# Fitting a nanobody to an acidic site on a DUF2750 protein

A surface crowded with carboxylates is awkward to bind. Aspartate and glutamate are well solvated, so a partner that covers them must replace the water it displaces, while also fitting any nonpolar groups between them. The target here, a DUF2750 domain-containing protein from Alteromonadaceae, posed this problem for a 116-residue nanobody (VHH).

Target sequence: MSTTPQDRHSLLAQNPEQRSAYLLTALVENKIIWTLVDDDGAMILTTDEEDCIPVWPDEIFAMDWVNDEWSHCRAHSISLDEWQQRWLPGLEEDEIQIALFPLPAEEGLIMAPSEMAEKLGR

Starting nanobody: QLQLVESGGGLVQAGGSMRLSCAASGSNSFVRMGWHRQAPGKQRELVAAISRRRTYYDDSVKGRFTISRDNTKNTVYLQMNSLKVEDTAVYYCARWFWPYDDHVYWGQGTQVTVSS

The two are predicted to dock like this:
Amino acid sequence: MSTTPQDRHSLLAQNPEQRSAYLLTALVENKIIWTLVDDDGAMILTTDEEDCIPVWPDEIFAMDWVNDEWSHCRAHSISLDEWQQRWLPGLEEDEIQIALFPLPAEEGLIMAPSEMAEKLGR
Amino acid sequence: QLQLVESGGGLVQAGGSMRLSCAASGSNSFVRMGWHRQAPGKQRELVAAISRRRTYYDDSVKGRFTISRDNTKNTVYLQMNSLKVEDTAVYYCARWFWPYDDHVYWGQGTQVTVSS
């Protein structure tokens, strides 16, 4: 299932909490989540205090980040099963947080892998 | 293509020390890297690994080996102290396609020989 142009416009206007709620719903409904990778693996957003991976509900939002220093990256789809069975446990082990639906000009909500796993179990 | 360039290794007497290094050519700053070894007639085994926040050591090397990382050079080091004859093996640098734990890229290996 793909995001319509009107849905994209509406989603880009939402705040981080609204975008994260949309992402969680879309992940459960569509069974897919998107991130960015290069040849070494998933790209990491690093802050002074946290490392996180960015995730999106649709490829088009991940591709908005493929420019400048990230021009060599590509969108990478992850099934809900793979996300729950492999990614969330691995991120928890490495103490990597998740940035939900960030925009190039606006940060996303940051969530721990265990918190996201709990929300997806509901 | 990701490349791993190993250096160090050679012959050392039991009780001695040796330092291995492994430089990666990739640009992603957050990866798991580590060292495996394969003694003659045995399977390759994980010796030590380092990620951004954690280290792992096999029980046989704890307290004797130290893994460290220089992110500015994208290089990982294995300091091996109090070497034993049973540490004799080919040591392979490893780099994972993060965060998958089964996508490993291998170096060519460097021989470490510990004589009694």

All structures were modelled, so every effect on binding is a prediction rather than a measurement. Each design was made from, and compared with, the best sequence so far, called the template. Numbering is sequential along each chain, with no antibody scheme, and residues belong to the nanobody unless assigned to the target.

## 1. D102G

The first change replaced an aspartate in CDR3, the third binding loop, with glycine. The starting nanobody had no reliable placement on the target, so D102 had no assignable partners. Should D102G be adopted, the prediction ran, the target would be held more weakly. Removing a negative charge was apparently not enough, even against an acidic protein.

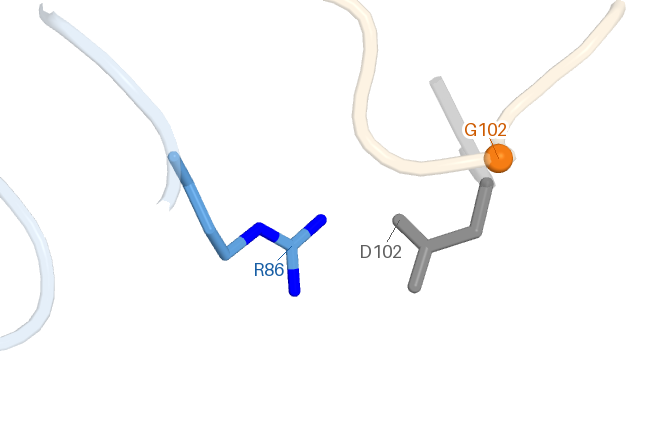
D102G is shown with target R86, with the old side chain gray, the new one orange and target residues blue. Each close-up shows one of several predicted models, with close polar atoms joined by dashes; only those that persist from model to model count as bonds in the text.

## 2. D102Q

The same aspartate became glutamine, which is polar but uncharged. Swapped into the template, D102Q impaired predicted binding. The pose remained uncertain. Since glycine and glutamine both lost ground, glycine's flexibility could not be the whole explanation, and the aspartate itself may have been useful.

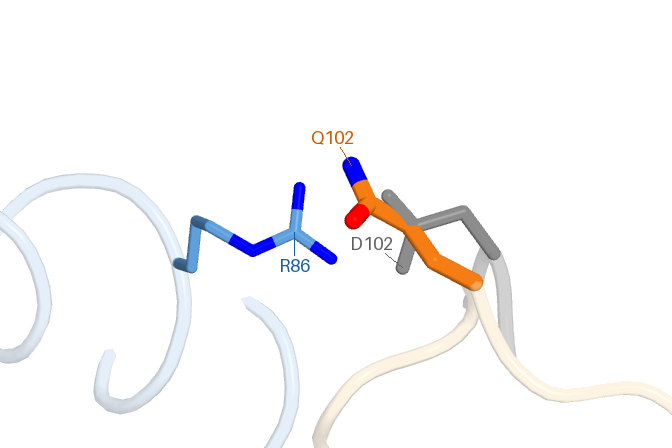
D102Q is shown beside target R86.

## 3. R95A and Y105W

This design shortened an arginine at one end of CDR3 and enlarged an aromatic ring at the other, neither with known contacts. What the pair produced was weaker computed binding. Without a dependable pose or either change tested alone, the loss could not be apportioned.

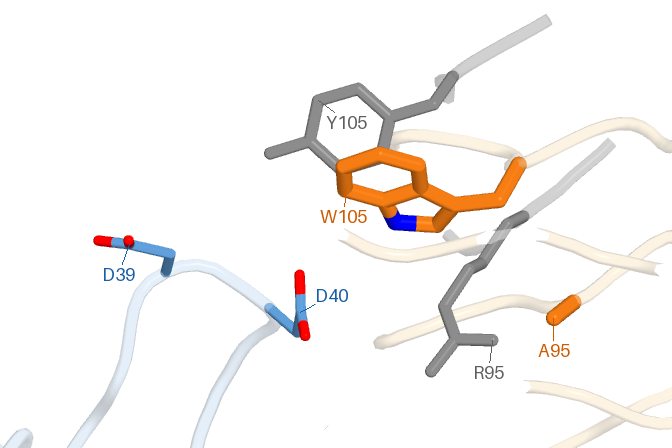
R95A and Y105W appear with target D39 and D40.

## 4. W98N

A bulky CDR3 tryptophan, its partners unknown, gave way to a small amide. On this prediction, W98N made binding weaker. Lost nonpolar surface was one possible cause, but the structure was too uncertain to confirm it.

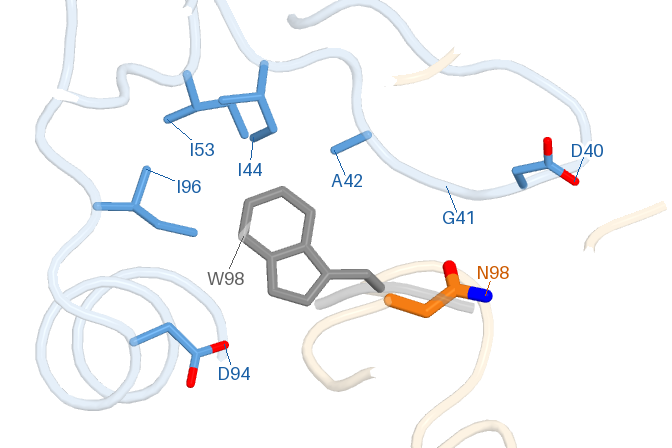
W98N is drawn among target D40, G41, A42, I44, I53, D94 and I96.

## 5. W98S

The same tryptophan was next cut back to serine. Taken alone, the W98S design was expected to bind less tightly than the template. It too lacked a settled pose. Both small polar replacements had fared worse, suggesting that the starting loop made some use of the large ring.

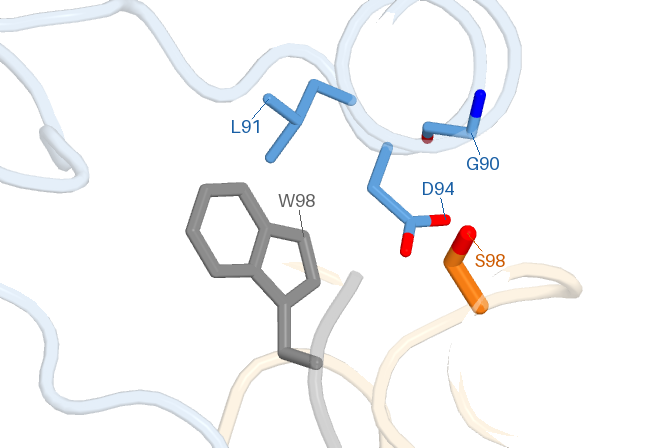
W98S is shown with target G90, L91 and D94, with the old binder laid onto the new pose.

## 6. R32N

In CDR1, an arginine with no established partners became asparagine. Were R32N adopted, the modelled hold on the target would weaken. Giving up a positive charge against an acidic target was a plausible cost, although no particular lost contact could be identified.

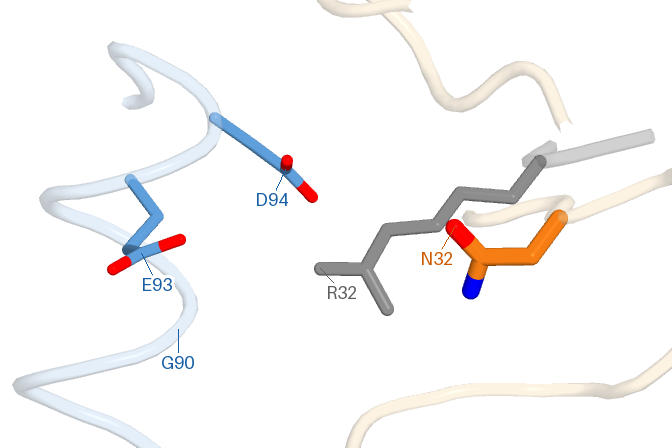
R32N appears with target G90, E93 and D94.

## 7. R54K

This change kept the positive charge of a CDR2 arginine whose contacts were likewise unresolved. Placed in the template, R54K left predicted binding about the same. Lysine may have been an adequate substitute, but it brought no clearer pose, and arginine stayed.

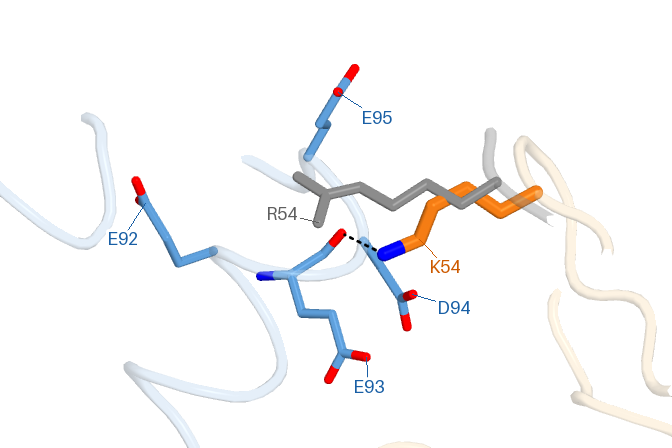
R54K is shown with target E92, E93, D94 and E95.

## 8. R95Q

R95, still without assignable contacts, became glutamine. What R95Q produced was essentially unaltered computed binding, and it was not kept. The charge seemed dispensable in this poorly placed nanobody, though that did not reveal whether alanine or tryptophan had caused the loss in design 3.

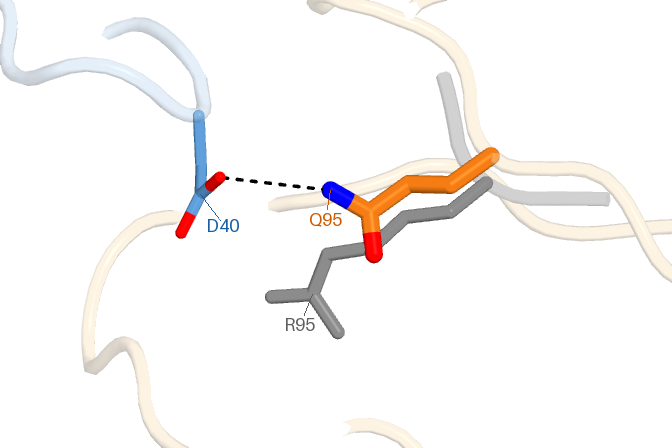
R95Q is drawn beside target D40.

## 9. N28I and R52G

A CDR1 asparagine became isoleucine while a CDR2 arginine became glycine, with neither old residue reliably located on the target. On this prediction, the pair made binding weaker. Added hydrophobicity, lost charge or a looser loop could each have contributed, and no trustworthy contacts distinguished them.

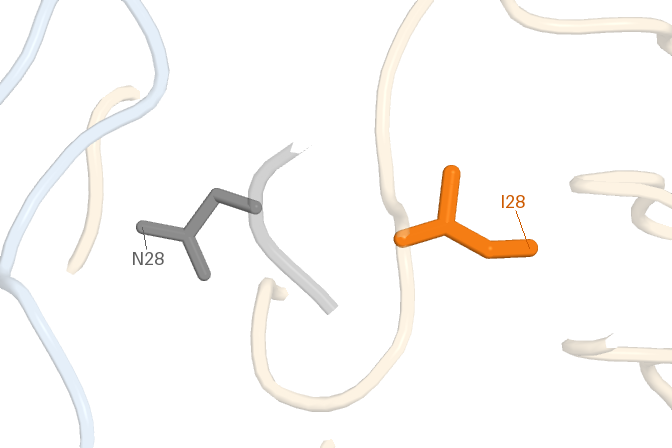
N28I is shown with the old binder laid onto the new pose and no target residue close enough to draw.

## 10. D101Q

The other CDR3 aspartate, also without known partners, became glutamine. Taken alone, the D101Q design was predicted to bind about as tightly as the template. The same substitution had been costly at position 102, a difference the uncertain poses left unexplained. The starting sequence remained the template.

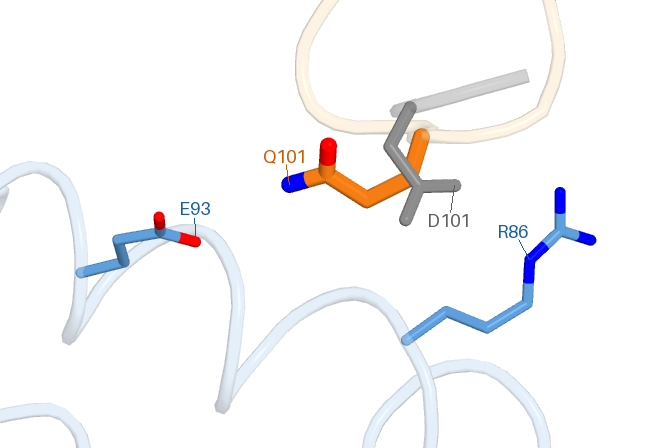
D101Q appears with target R86 and E93.

## 11. W98S and P99F

Two CDR3 neighbours with unresolved contacts changed together, tryptophan to serine and proline to phenylalanine. Should both be adopted, the prediction ran, the target would be held far more tightly. This design became the template.

The nanobody now had a well-defined pose. S98 lay against target G90 and E93 and hydrogen-bonded to target D94 through both backbone and side chain. F99 nestled among target A42, I53, W87, G90, L91 and D94, while its backbone formed hydrogen bonds to target R86 and W87.

The ring probably filled a largely nonpolar hollow, with serine satisfying the acidic rim. Replacing proline also freed a backbone NH and may have let the loop reshape. Because W98S alone had fared worse, P99F was needed for this gain, but it was never tested as a single change.

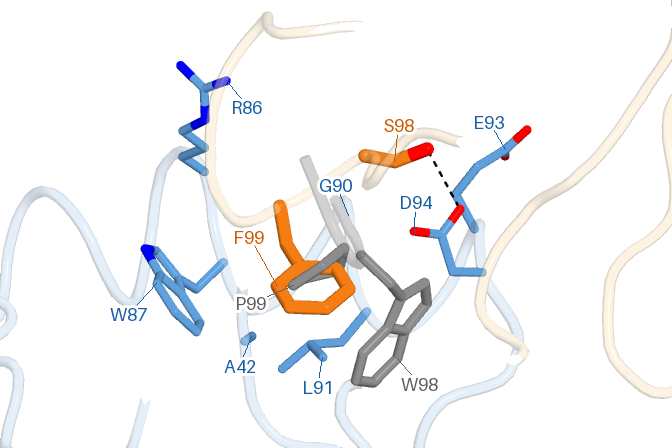
W98S and P99F are shown with target A42, R86, W87, G90, L91, E93 and D94, with the old binder laid onto the new pose.

## 12. Y100W

Y100 in CDR3, which rested on target V37, G41, H76 and W87, became tryptophan. Swapped into the template, Y100W made little difference to predicted binding and was not carried forward.

The larger ring kept those partners and reached target A42. R32 gained contacts with target E93 and D94, and H103 met target D40. However, F99 lost its hydrogen bond to target W87 and its packing against target D94, and D102 lost its salt bridge to target R86. The gains and losses may have cancelled.

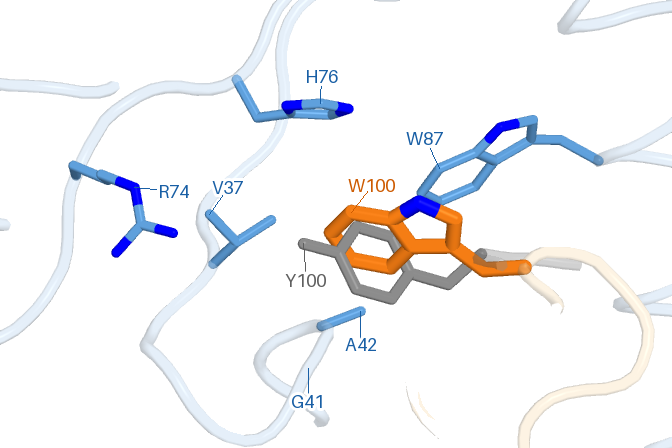
Y100W is drawn among target V37, G41, A42, R74, H76 and W87.

## 13. R52S and D102I

R52 became serine and D102 became isoleucine. The arginine had formed a salt bridge with target D51, leaned on target E50 and hydrogen-bonded to target T47, D48 and E95. The aspartate had paired with target R86. What these changes produced was far weaker computed binding, so the template stood.

S52 managed only a hydrogen bond to target D51, and I102 found no lasting partner. S27 gained a hydrogen bond to target D38, but R32 lost its salt bridge to target E93, and S51 its packing against target D94 and E95. Removing complementary charges in both loops probably explained the drop, though neither change was isolated.

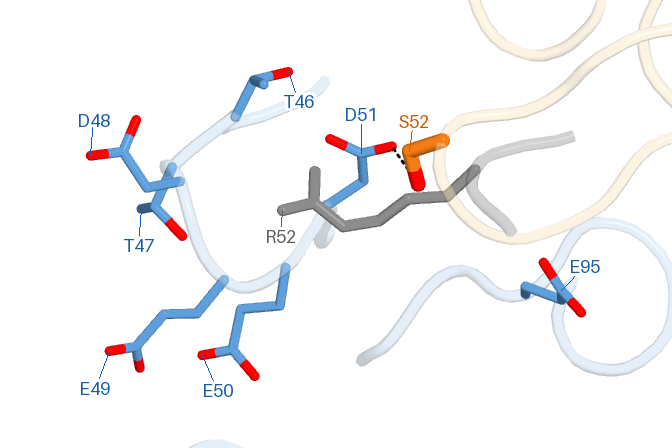
R52S is shown with target T46, T47, D48, E49, E50, D51 and E95.

## 14. S98Y

Tyrosine replaced the serine that sat against target G90 and E93 and bonded to target D94. On this prediction, S98Y made binding far weaker. The nanobody no longer had a reliable placement, perhaps because a ring could not fit so close to the target helix alongside F99. Serine stayed.

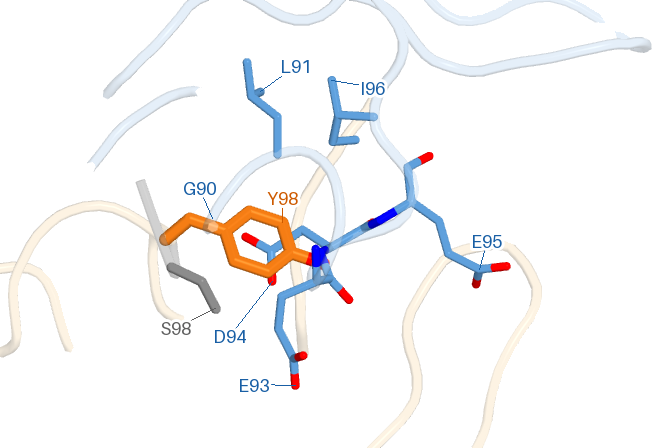
S98Y is laid onto the earlier design's pose, with target G90, L91, E93, D94, E95 and I96.

## 15. R32K and S98W

Lysine replaced R32, which had formed salt bridges with target E93 and D94, and tryptophan returned in place of S98 beside the same helix. Taken together, these changes were expected to leave the target bound far less tightly, and neither was kept.

The pose again became uncertain. Crowding at position 98 would agree with design 14, implying that the ring preferred beside P99 was unwelcome beside F99. Lysine might also have bridged the acids less well than arginine, so the cause remained open.

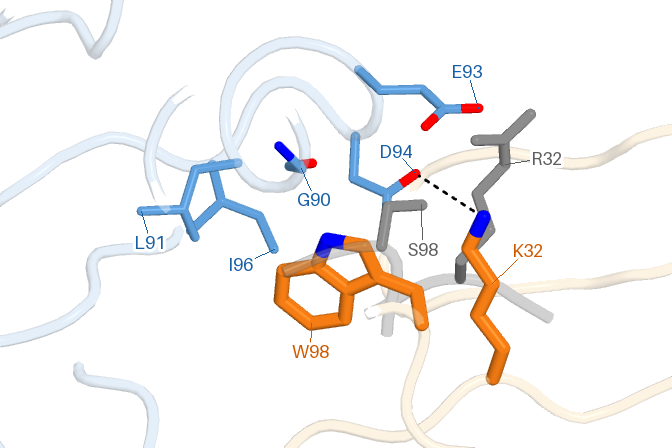
S98W and R32K appear with target G90, L91, E93, D94 and I96.

## 16. F30N

F30 in CDR1, which only grazed target D51, became asparagine. Were F30N adopted, the modelled hold on the target would tighten. It was taken into the template.

N30 itself made no persistent contact, but S29 gained a hydrogen bond to the backbone of target I44, and R32 settled against target D94. The benefit was probably indirect: replacing a ring that did little at the interface may have let its neighbours sit better.

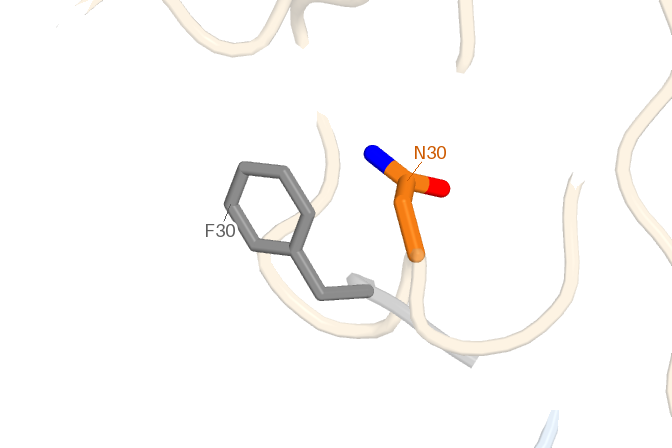
F30N is shown with no target residue near enough to draw.

## What this target wanted from a binder

Design 16 was the best overall. It carried F30N, W98S and P99F, with a confidently modelled interface and far better predicted binding than the start.

Final nanobody: QLQLVESGGGLVQAGGSMRLSCAASGSNSNVRMGWHRQAPGKQRELVAAISRRRTYYDDSVKGRFTISRDNTKNTVYLQMNSLKVEDTAVYYCARWFSFYDDHVYWGQGTQVTVSS

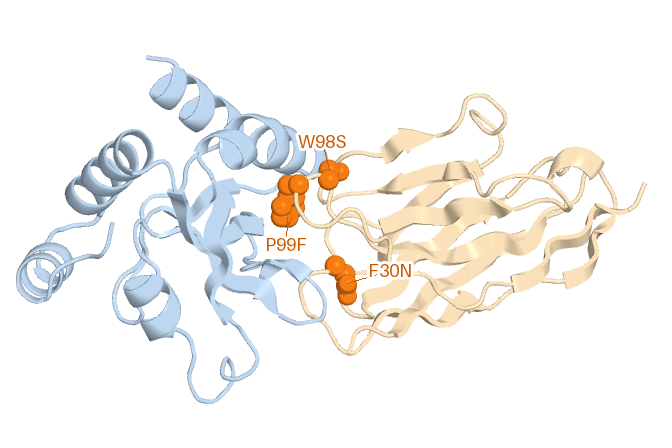
The whole final complex is shown with the target pale blue, the binder pale orange and side chains that differ from the start as orange spheres.

The predictions favored a CDR3 with a small hydrogen-bonding residue at 98, phenylalanine at 99 against target A42, W87, L91 and I96, and an aromatic ring at 100, where tyrosine and tryptophan served about equally. V31 and F97 extended the packing over target I44, although neither was varied.

Around this core, they favored complementary charges: R32 with target E93 and D94, R52 with target D51, R54 with target E95, and D102 with target R86. Lysine at 54 and glutamine at 95 were tolerated, but were tested only before a pose emerged. At position 30, polar asparagine was preferred to phenylalanine.

The predictions argued against bulky rings at 98 beside F99, against shrinking W98 while proline remained at 99, and against removing the charges at 52 and 102 together. Even on this acidic target, they favored keeping the aspartate that faced a target arginine.